The target was a HIRAN domain-containing protein from Erysipelotrichaceae.

Target sequence: MYITISGMGHYLGMDVFRLGQILFLEKEESNQHDVEAIKVCMEGGAQIGYVANSTYTRAIGTYSAGYIYRDFERTAKAKVAFITHDMVIAELLVETKAQ

Starting antibody Fv, numbered sequentially along each chain, with H: marking heavy-chain and L: light-chain residues: VH: QVQLVQSGAEVKKPGSSVKVSCKASGGSFSDYLTHWVRQAPGQGLEWIGRILPLVGNTNYNQKFKGRATITADKSTSTAYMELSSLRSEDTAVYYCARLPYFYSGGEGYWGQGTLVTVSS VL: QIQLTQSPSSLSASVGDRVTITCSASSSVSYIYWYQQKPGKAPKAWIYYTDILESGVPSRFSGSGSGTDYTLTISSLQPEDFATYYCQQQRKNPITFGGGTKVEIK

Computed backbone of the complex, before any changes:
């Protein structure tokens, strides 16, 4: 299952991403307007983007933030699979935990 | 396991500058945020700013913007915090730290602290 | 900036007591981080992500809360728990800490 990382221009840009890098995903819980945002961070904690949640920002064949939102409780990992000049695509590493 | 080792205590006059170093050893440096936090004697903790050494990106507490400069040297795995135009209220222990985030991988490491005393 | 107000600022309790420390944010935060600091030492990360204990933290410690209101609880206070506890947020810059809660053992 693949996802698109978006919003890099608002954070640290493209230079922080490497092929095979483990990304750390966090649900951004909000009671405003039912936002299903998923933040993307480096291992060291710096936020570097979001999981794309629209057909405008999402690469064809990847899954949106809203689609994967229920597949994990609070956090998840993803592995960078492809980097272009303006896109980062990662493979979702889903672990299901009963809590 | 990473260790953060800071430079020694300093005594400074008002109006001068101080530069504290923080060397990371036993682990990765470039990919981790280095934060700077201070604690005045008998007081709480105050965040100064942070750097991501990989790309040199910094972010500052607005209170210190214009006086604080945070830099990093990837070749020596060392971060630096320079505070200029020192005042007596800048007397504090200055820490470098890796603050925890929503994924903990043994983060939350702090340097031993550097006492900076500003006196006339 | 987001202010974090800890309550109480200090407390004194007996070994075995249940202790609860509160941290109230001036606006909604997603998660709170807790630190333990003993006199003359650097703070130690204690609880991250509101309710996850750092490695080596005894199970008598727990964290909870959401929105603006967060707690750290010690189910059965021990002599080694004498310390000052700080909460911290990183939802918005600047990163801020609570004023601390000093826990003393009677």
């Amino acid at each position: 299952m693949y996802i698109t990382i978006s919003g890099m221009g608002h954070y640290l840009g493209m230079d922080v991403f490497r092929l095979g890098q483990i990304l750390f995903l966090e649900k951004e819980e909000s009671n405003q307007h039912d936002v299903e945002a998923i933040k993307v961070c480096m291992e060291g904690g710096a936020q570097i983007g979001y999981v794309a949640n629209s057909t405008y920002t999402r690469a064809i064949g990847t899954y949106s933030a809203g689609y994967i939102y229920r597949d994990f409780e609070r956090t998840a990992k993803a592995k960078v699979a492809f980097i272009t000049h303006d896109m980062v695509i990662a493979e979702l590493l889903v672990e299901t935990k009963a809590q | 396991q990473v260790q953060l080792v800071q430079s020694g205590a300093e005594v400074k006059k008002p109006g001068s500058s101080v530069k504290v170093s923080c060397k990371a050893s036993g682990g990765s440096f470039s990919d981790y945020l280095t934060h700077w936090v201070r604690q005045a004697p008998g007081q709480g903790l105050e965040w100064i700013g942070r750097i991501l050494p990989l790309v040199g990106n910094t972010n500052y507490n607005q209170k210190f913007k214009g006086r604080a400069t945070i830099t990093a040297d990837k070749s020596t795995s060392t971060a630096y915090m320079e505070l200029s135009s020192l005042r007596s209220e800048d007397t504090a222990v200055y820490y470098c730290a890796r603050l925890p985030y929503f994924y903990s991988g043994g983060e939350g490491y702090w340097g031993q602290g550097t006492l900076v005393t500003v006196s006339s | 900036q987001i202010q974090l107000t800890q309550s109480p600022s200090s407390l004194s309790a007996s070994v075995g007591d249940r202790v609860t420390i509160t941290c109230s944010a001036s606006s909604s935060v997603s998660y709170i981080y807790w630190y333990q600091q003993k006199p003359g030492k650097a703070p130690k990360a204690w609880i991250y992500y509101t309710d996850i204990l750092e490695s080596g933290v005894p199970s008598r410690f727990s964290g909870s809360g959401s929105g603006t209101d967060y707690t750290l609880t010690i189910s059965s206070l021990q002599p080694e728990d004498f310390a000052t506890y700080y909460c911290q947020q990183q939802r918005k810059n600047p990163i801020t800490f609570g004023g601390g809660t000093k826990v003393e053992i009677k």

All structures and outcomes below came from computational predictions of the interface, not from measurements.

## Candidate 1

Once F to Y at position H:102, S to N at L:30 and I to E at L:52 were introduced, the binder was predicted to bind about as before. L:N30 gained a hydrogen bond to target S30, and L:E52 a salt bridge with target R74. However, H:Y102 lost the phenylalanine's packing against target F24, L25 and C41, and L:Y49 lost its backbone hydrogen bond to target R74. Gains and losses may have cancelled, and the starting design remained the baseline.

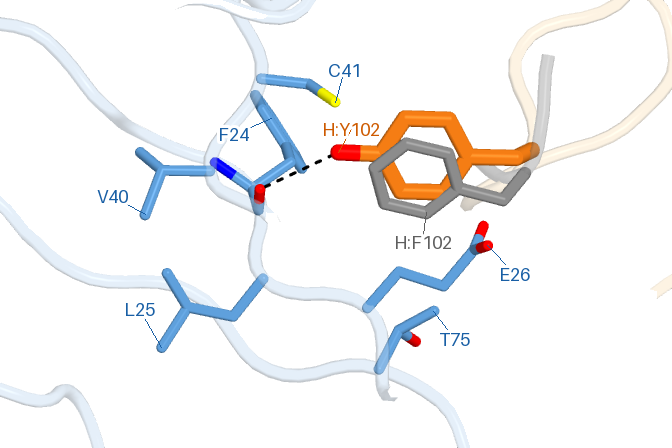
F to Y at H:102 near target F24, E26 and T75, with the old side chain gray, the new one orange and target residues blue. In every panel, a dashed line is a polar contact in that particular model; some don't hold up in repeat predictions, and the text doesn't count them.

## Candidate 2

Relative to the baseline, D to Y at position H:31 and Y to E at H:103 weakened the predicted association. H:Y31 lay against target R18 as well as M42, while H:E103 traded contact with target F24 and K77 for a salt bridge to R74 and a hydrogen bond to T75. These polar gains perhaps did not repay the removal of an acid near target R18, or the cost of partly burying a glutamate. Neither change was kept.

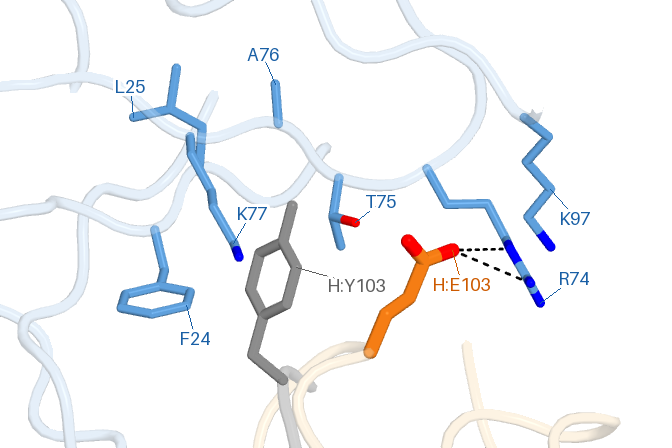
Y to E at H:103, with target F24, R74, T75 and K77.

## Candidate 3

Introducing D to T at position H:31 and N to T at H:57 sharply lowered the predicted affinity. The original residues had rested on target M42 and L12, respectively. The variant could not be placed reliably on the target, so contacts could not explain the loss, and the baseline stood.

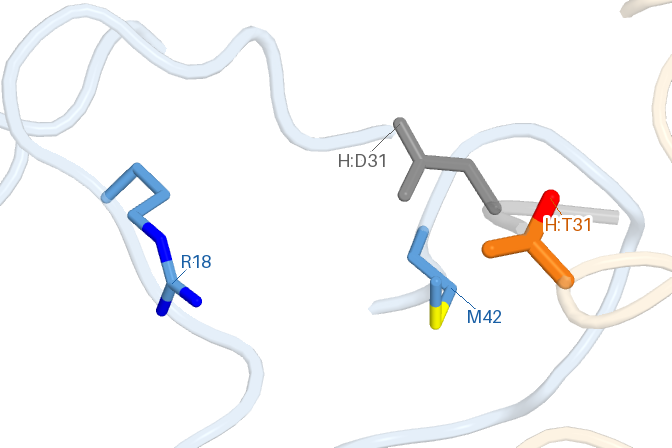
D to T at H:31, with target R18 and M42.

## Candidate 4

Against the baseline, S to N at position L:30, Q to Y at L:90 and R to Y at L:91 were predicted to yield a better binder. Where serine had only grazed target E29, L:N30 hydrogen-bonded to the backbone of target K27, E29 and S30. L:Y91 replaced a marginal arginine contact, lying against target E28 and S30 and bonding to the backbone of S30 and N31. L:Y90 made no persistent contact, while H:L33 gained a backbone hydrogen bond with target G44.

Closer engagement of these target loops plausibly helped, although no single change could be credited. All three entered the baseline.

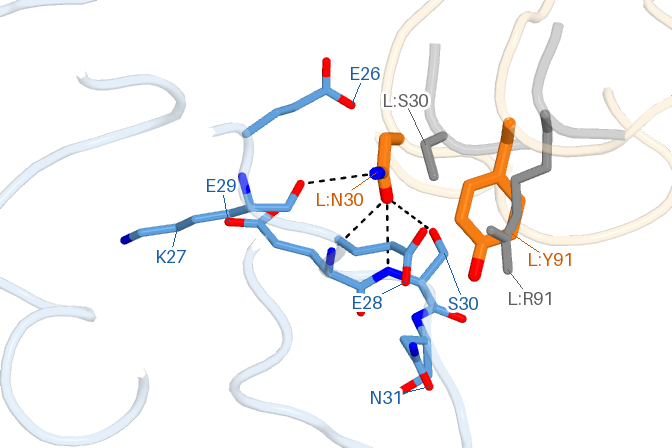
S to N at L:30 and R to Y at L:91, beside target E26 through N31.

## Candidate 5

With Y to K at position H:103 and E to L at H:107 in place, the binder was predicted to bind more tightly. H:K103 gave up the tyrosine's contact with target F24 and found no lasting partner. H:L107 settled against target G44, where the glutamate had made no stable contact, and H:D31 gained a salt bridge with target R18. Glycine leaves its backbone accessible to a nonpolar side chain, and a less negative loop may also have suited this glutamate-rich site. Both changes were carried forward.

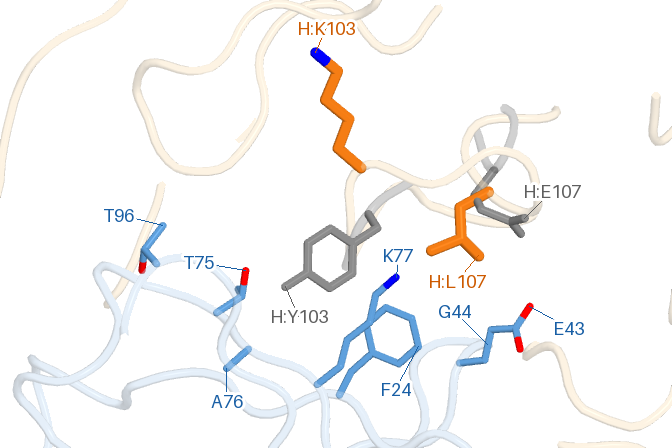
Y to K at H:103 and E to L at H:107, with target F24, E43 and G44.

## Candidate 6

Compared with the baseline, L to H at position H:54 and V to Q at L:29 weakened the modelled association. H:H54 still met target V16, and L:Q29 kept the backbone hydrogen bond to target S30, but L:Y49 lost its packing against target E26. The contacts explained little, though polar histidine may have matched valine less well than leucine did. The pair was dropped.

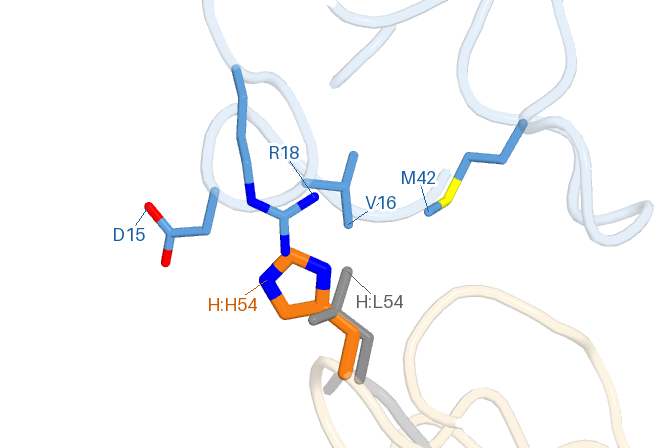
L to H at H:54, with target V16, R18 and M42.

## Candidate 7

Introducing Y to E at position L:49 and Y to H at L:91 greatly reduced the computed affinity. L:E49 retained the backbone hydrogen bond to target R74 but lost the tyrosine's hydrogen bond to E26 and its packing against E26 and T75. L:H91 disengaged from target E28 and S30. Replacing a ring with an acid near target E26 probably added repulsion to the lost packing. The baseline was unchanged.

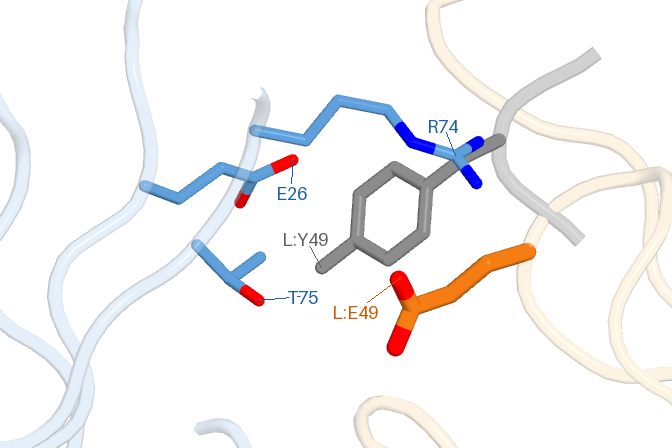
Y to E at L:49, with target E26, R74 and T75.

## Candidate 8

Against the baseline, L to I at position H:54, F to V at H:102 and D to E at L:51 were predicted to leave a much poorer binder. H:I54 only brushed target V16, H:V102 kept target F24 but lost C41, and L:E51 lost the salt bridge with target R74. Each change preserved hydrophobicity or charge, which suggested that shape and reach mattered too. None was retained.

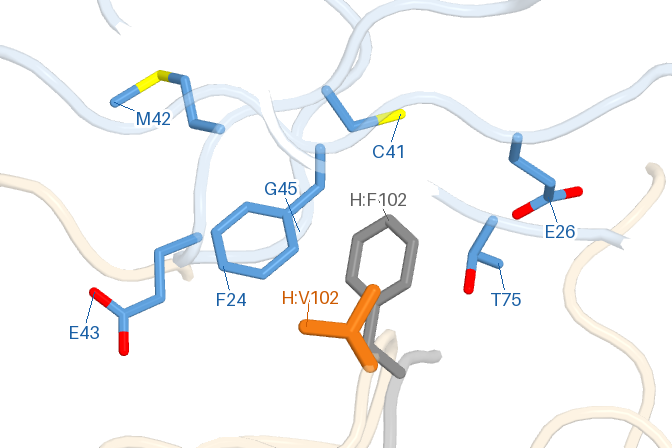
F to V at H:102, with target F24, E26 and C41.

## Candidate 9

Once L to R at position H:107 and D to W at L:51 were made, predicted binding was far looser, and the pair was discarded. No dependable complex emerged. Removing the leucine against target G44 or the acid paired with target R74 could have been responsible, but there were no new contacts to inspect.

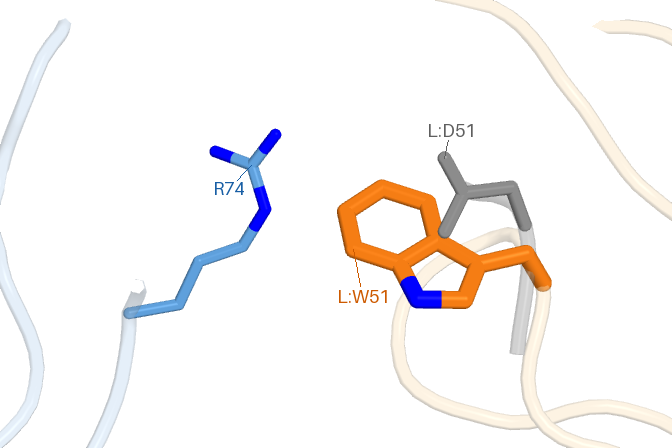
D to W at L:51, with target R74.

## Candidate 10

Relative to the baseline, D to W at position H:31 and F to W at H:102 weakened the predicted association. H:W31 touched target R18 and M42 but could not form the aspartate's salt bridge. H:W102 stayed on target F24 while exchanging C41 for T75, and H:L107 left target G44. The larger rings apparently offered too little in return, and the baseline stood.

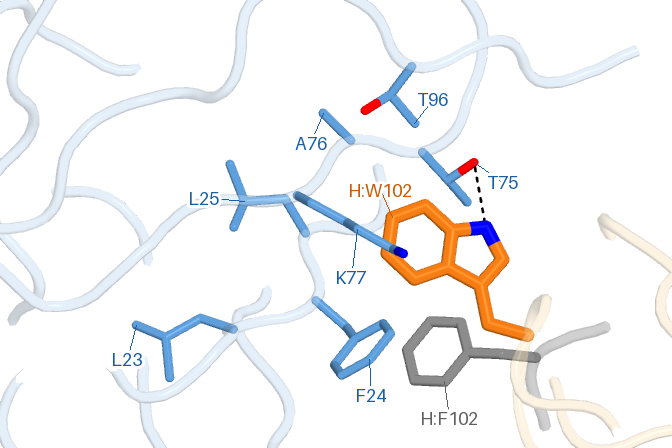
F to W at H:102, with target F24 and T75.

## Candidate 11

Introducing D to K at position H:31 and V to S at H:55 lowered the expected affinity. H:K31 kept contact with target M42 but lost the salt bridge to R18, whose charge it now shared. H:S55 lost the valine's contact with target V16, and neighbouring H:L54 also came away from it. Both charge reversal and reduced hydrophobic cover may have contributed. Neither change was kept.

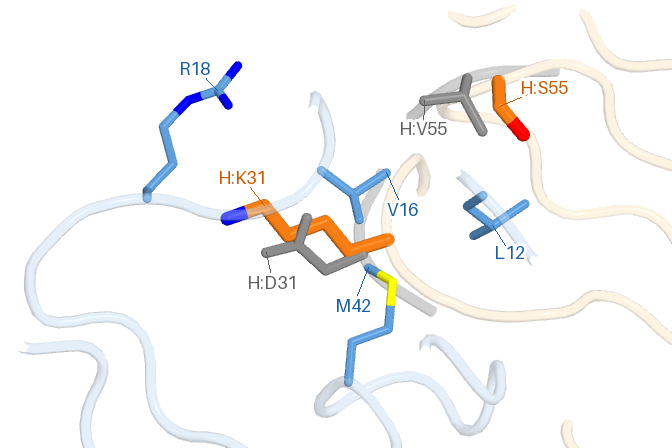
D to K at H:31 and V to S at H:55, with target L12, V16, R18 and M42.

## Candidate 12

Against the baseline, Y to R at position L:49 and Y to L at L:91 were predicted to give a far poorer binder. L:R49 formed a salt bridge with target E26 but lost the tyrosine's packing and its backbone bond to target R74. L:L91 no longer held target E28 and S30, and L:N30 lost part of its grip on that loop. Complementary charge seemed unable to replace the fit of the rings, and the pair was dropped.

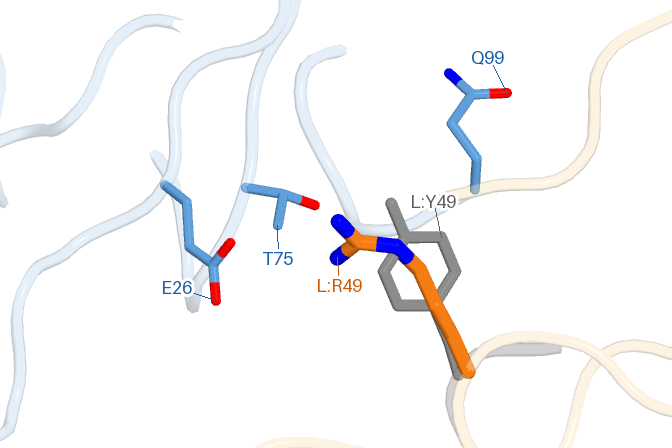
Y to R at L:49 near target E26 and T75, with the old binder laid onto the new pose.

## Candidate 13

With N to S at position L:30 and Y to K at L:91 in place, predicted binding was about the same, and the baseline stayed. Of the asparagine's contacts, L:S30 kept only a hydrogen bond to the backbone of target E29. L:K91 left target E28 and S30 and merely skimmed E29, while H:D31 lost its salt bridge. The contacts did not explain this tolerance. It did suggest that L:Y91 was replaceable, making L:Y49 the likelier source of the losses in candidates 7 and 12.

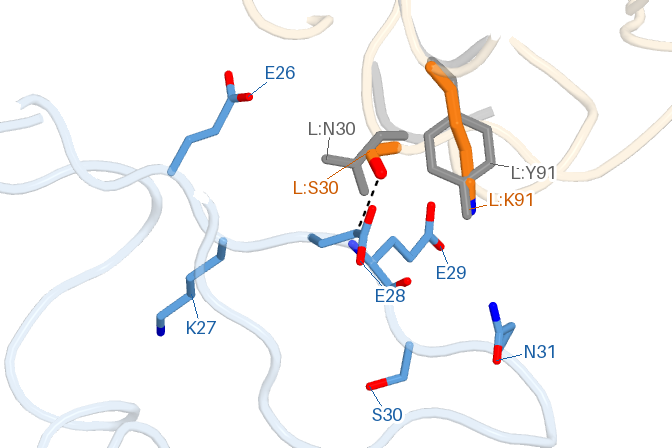
N to S at L:30 and Y to K at L:91, beside target E26 through N31.

## Candidate 14

Compared with the baseline, Y to F at position H:101 and K to E at H:103 weakened the computed association. H:F101 extended its contacts from target G45 to F24, E43 and G44, and H:E103 reached target T75. Yet H:L33 and H:L107 both lost their hold on target G44. As in candidate 2, glutamate at H:103 may have been unwelcome near an acidic surface, although it was never tested alone. Both changes were discarded.

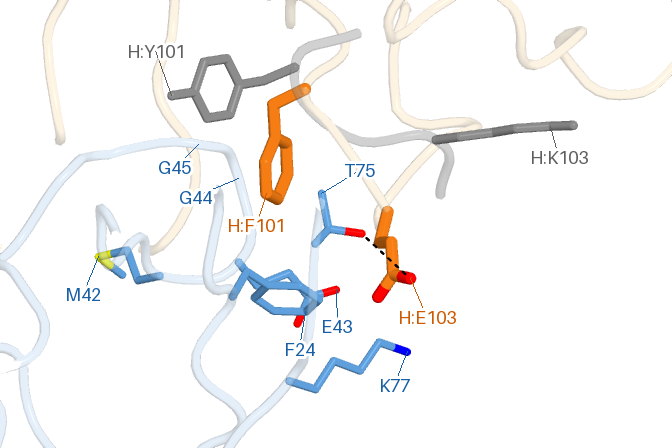
Y to F at H:101 and K to E at H:103, with target F24, E43, G44, G45 and T75.

## Candidate 15

Introducing N to D at position L:30 and I to L at L:32 raised the predicted affinity. L:D30 lost the bond to the backbone of target K27 but kept those to E29 and S30, added a hydrogen bond to S30 and nestled along E28 through S30. This fit may have outweighed the nearby like charge of target E29. Neither residue at L:32 made lasting target contact, though an indirect effect on loop shape was possible. Both changes joined the baseline.

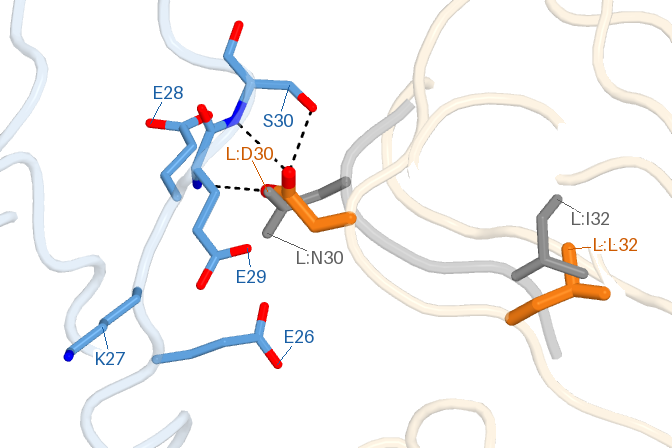
N to D at L:30 and I to L at L:32, beside target E26 through S30.

## Candidate 16

Against the baseline, L to V at position H:99 and F to Y at H:102 were predicted to leave binding essentially unchanged. H:V99 gained contact with target G44. H:Y102 stayed on target F24, exchanging E26 and C41 for K77 and a backbone hydrogen bond with E43, while H:D31 came close to the like charge of target E43. The trade appeared even and was not carried forward.

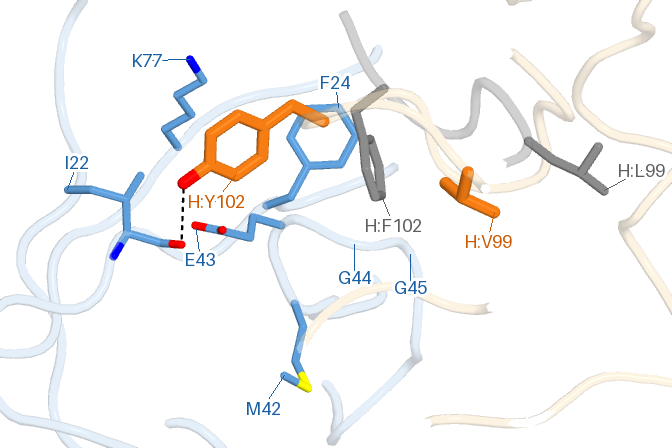
F to Y at H:102 and L to V at H:99, with target F24, E43, G44 and K77.

## Candidate 17

Once L to V at position H:99, F to Y at H:102 and S to G at H:104 were combined, the binder was expected to bind much as before. H:G104 lost the serine's hydrogen bond to target E43, and H:V99 scarcely reached target G44. H:Y102 kept target F24 and C41 and bonded to E26 and the backbone of E43. Comparison with candidate 16 suggested that the serine was dispensable in this setting. The baseline was retained.

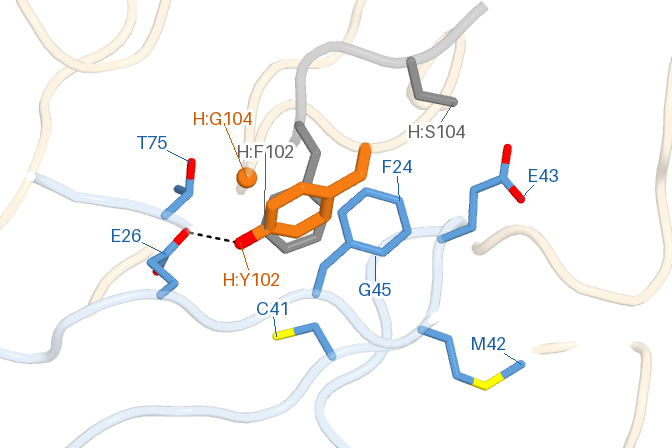
F to Y at H:102 and S to G at H:104, with target F24, E26, C41 and E43.

## Candidate 18

Relative to the baseline, L to H at position H:107 and D to H at L:30 severely weakened the predicted association, and neither was kept. The replaced residues had engaged target G44 and E28 through S30, respectively. The variant's placement was too uncertain to show what the histidines did.

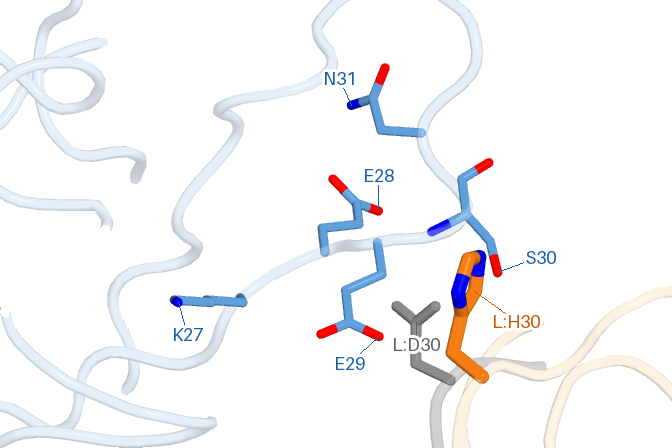
D to H at L:30 near target K27 through N31, with the variant laid onto the earlier design's pose.

## The resulting design

Candidate 15 was the best overall, combining its own changes with those retained from candidates 4 and 5. It differed from the start by H:K103, H:L107, L:D30, L:L32, L:Y90 and L:Y91, and was predicted to bind far better, with moderate confidence in the modelled interface.

Final sequence: VH: QVQLVQSGAEVKKPGSSVKVSCKASGGSFSDYLTHWVRQAPGQGLEWIGRILPLVGNTNYNQKFKGRATITADKSTSTAYMELSSLRSEDTAVYYCARLPYFKSGGLGYWGQGTLVTVSS VL: QIQLTQSPSSLSASVGDRVTITCSASSSVDYLYWYQQKPGKAPKAWIYYTDILESGVPSRFSGSGSGTDYTLTISSLQPEDFATYYCQQYYKNPITFGGGTKVEIK

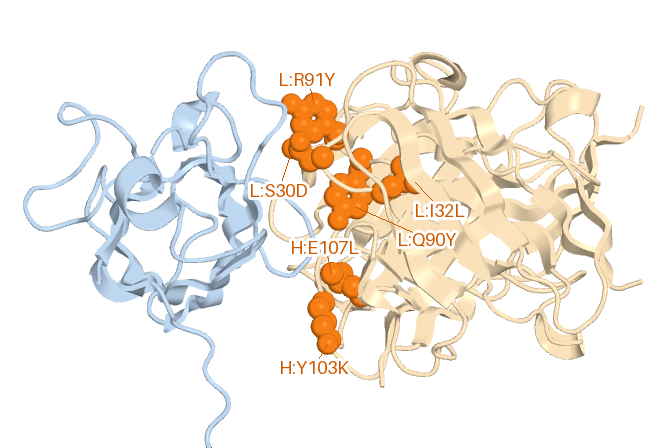
The final complex, with the target pale blue, the binder pale orange and side chains that differ from the start as orange spheres.

The predictions favored aromatic residues against the target's strands: tyrosine at L:49 on target E26 and T75, and phenylalanine or tyrosine at H:102 on target F24. They favored aspartates at L:51 and H:31 facing target R74 and R18, although the latter salt bridge was once lost without evident cost. Leucine suited H:54 against target V16, and H:33 and H:107 along target G44 through A46. The target loop from E28 to S30 was best met by a short hydrogen-bonding residue, L:D30, alongside the more replaceable L:Y91.

Because changes always came in groups, these preferences remained inferences. On that footing, the predictions argued against replacing H:D31, L:Y49 or L:D51, and against valine or tryptophan at H:102, glutamate at H:103, arginine or histidine at H:107, and polar residues at H:54 or H:55. They generally favored preserving close packing and backbone hydrogen bonds over trading them for a new salt bridge.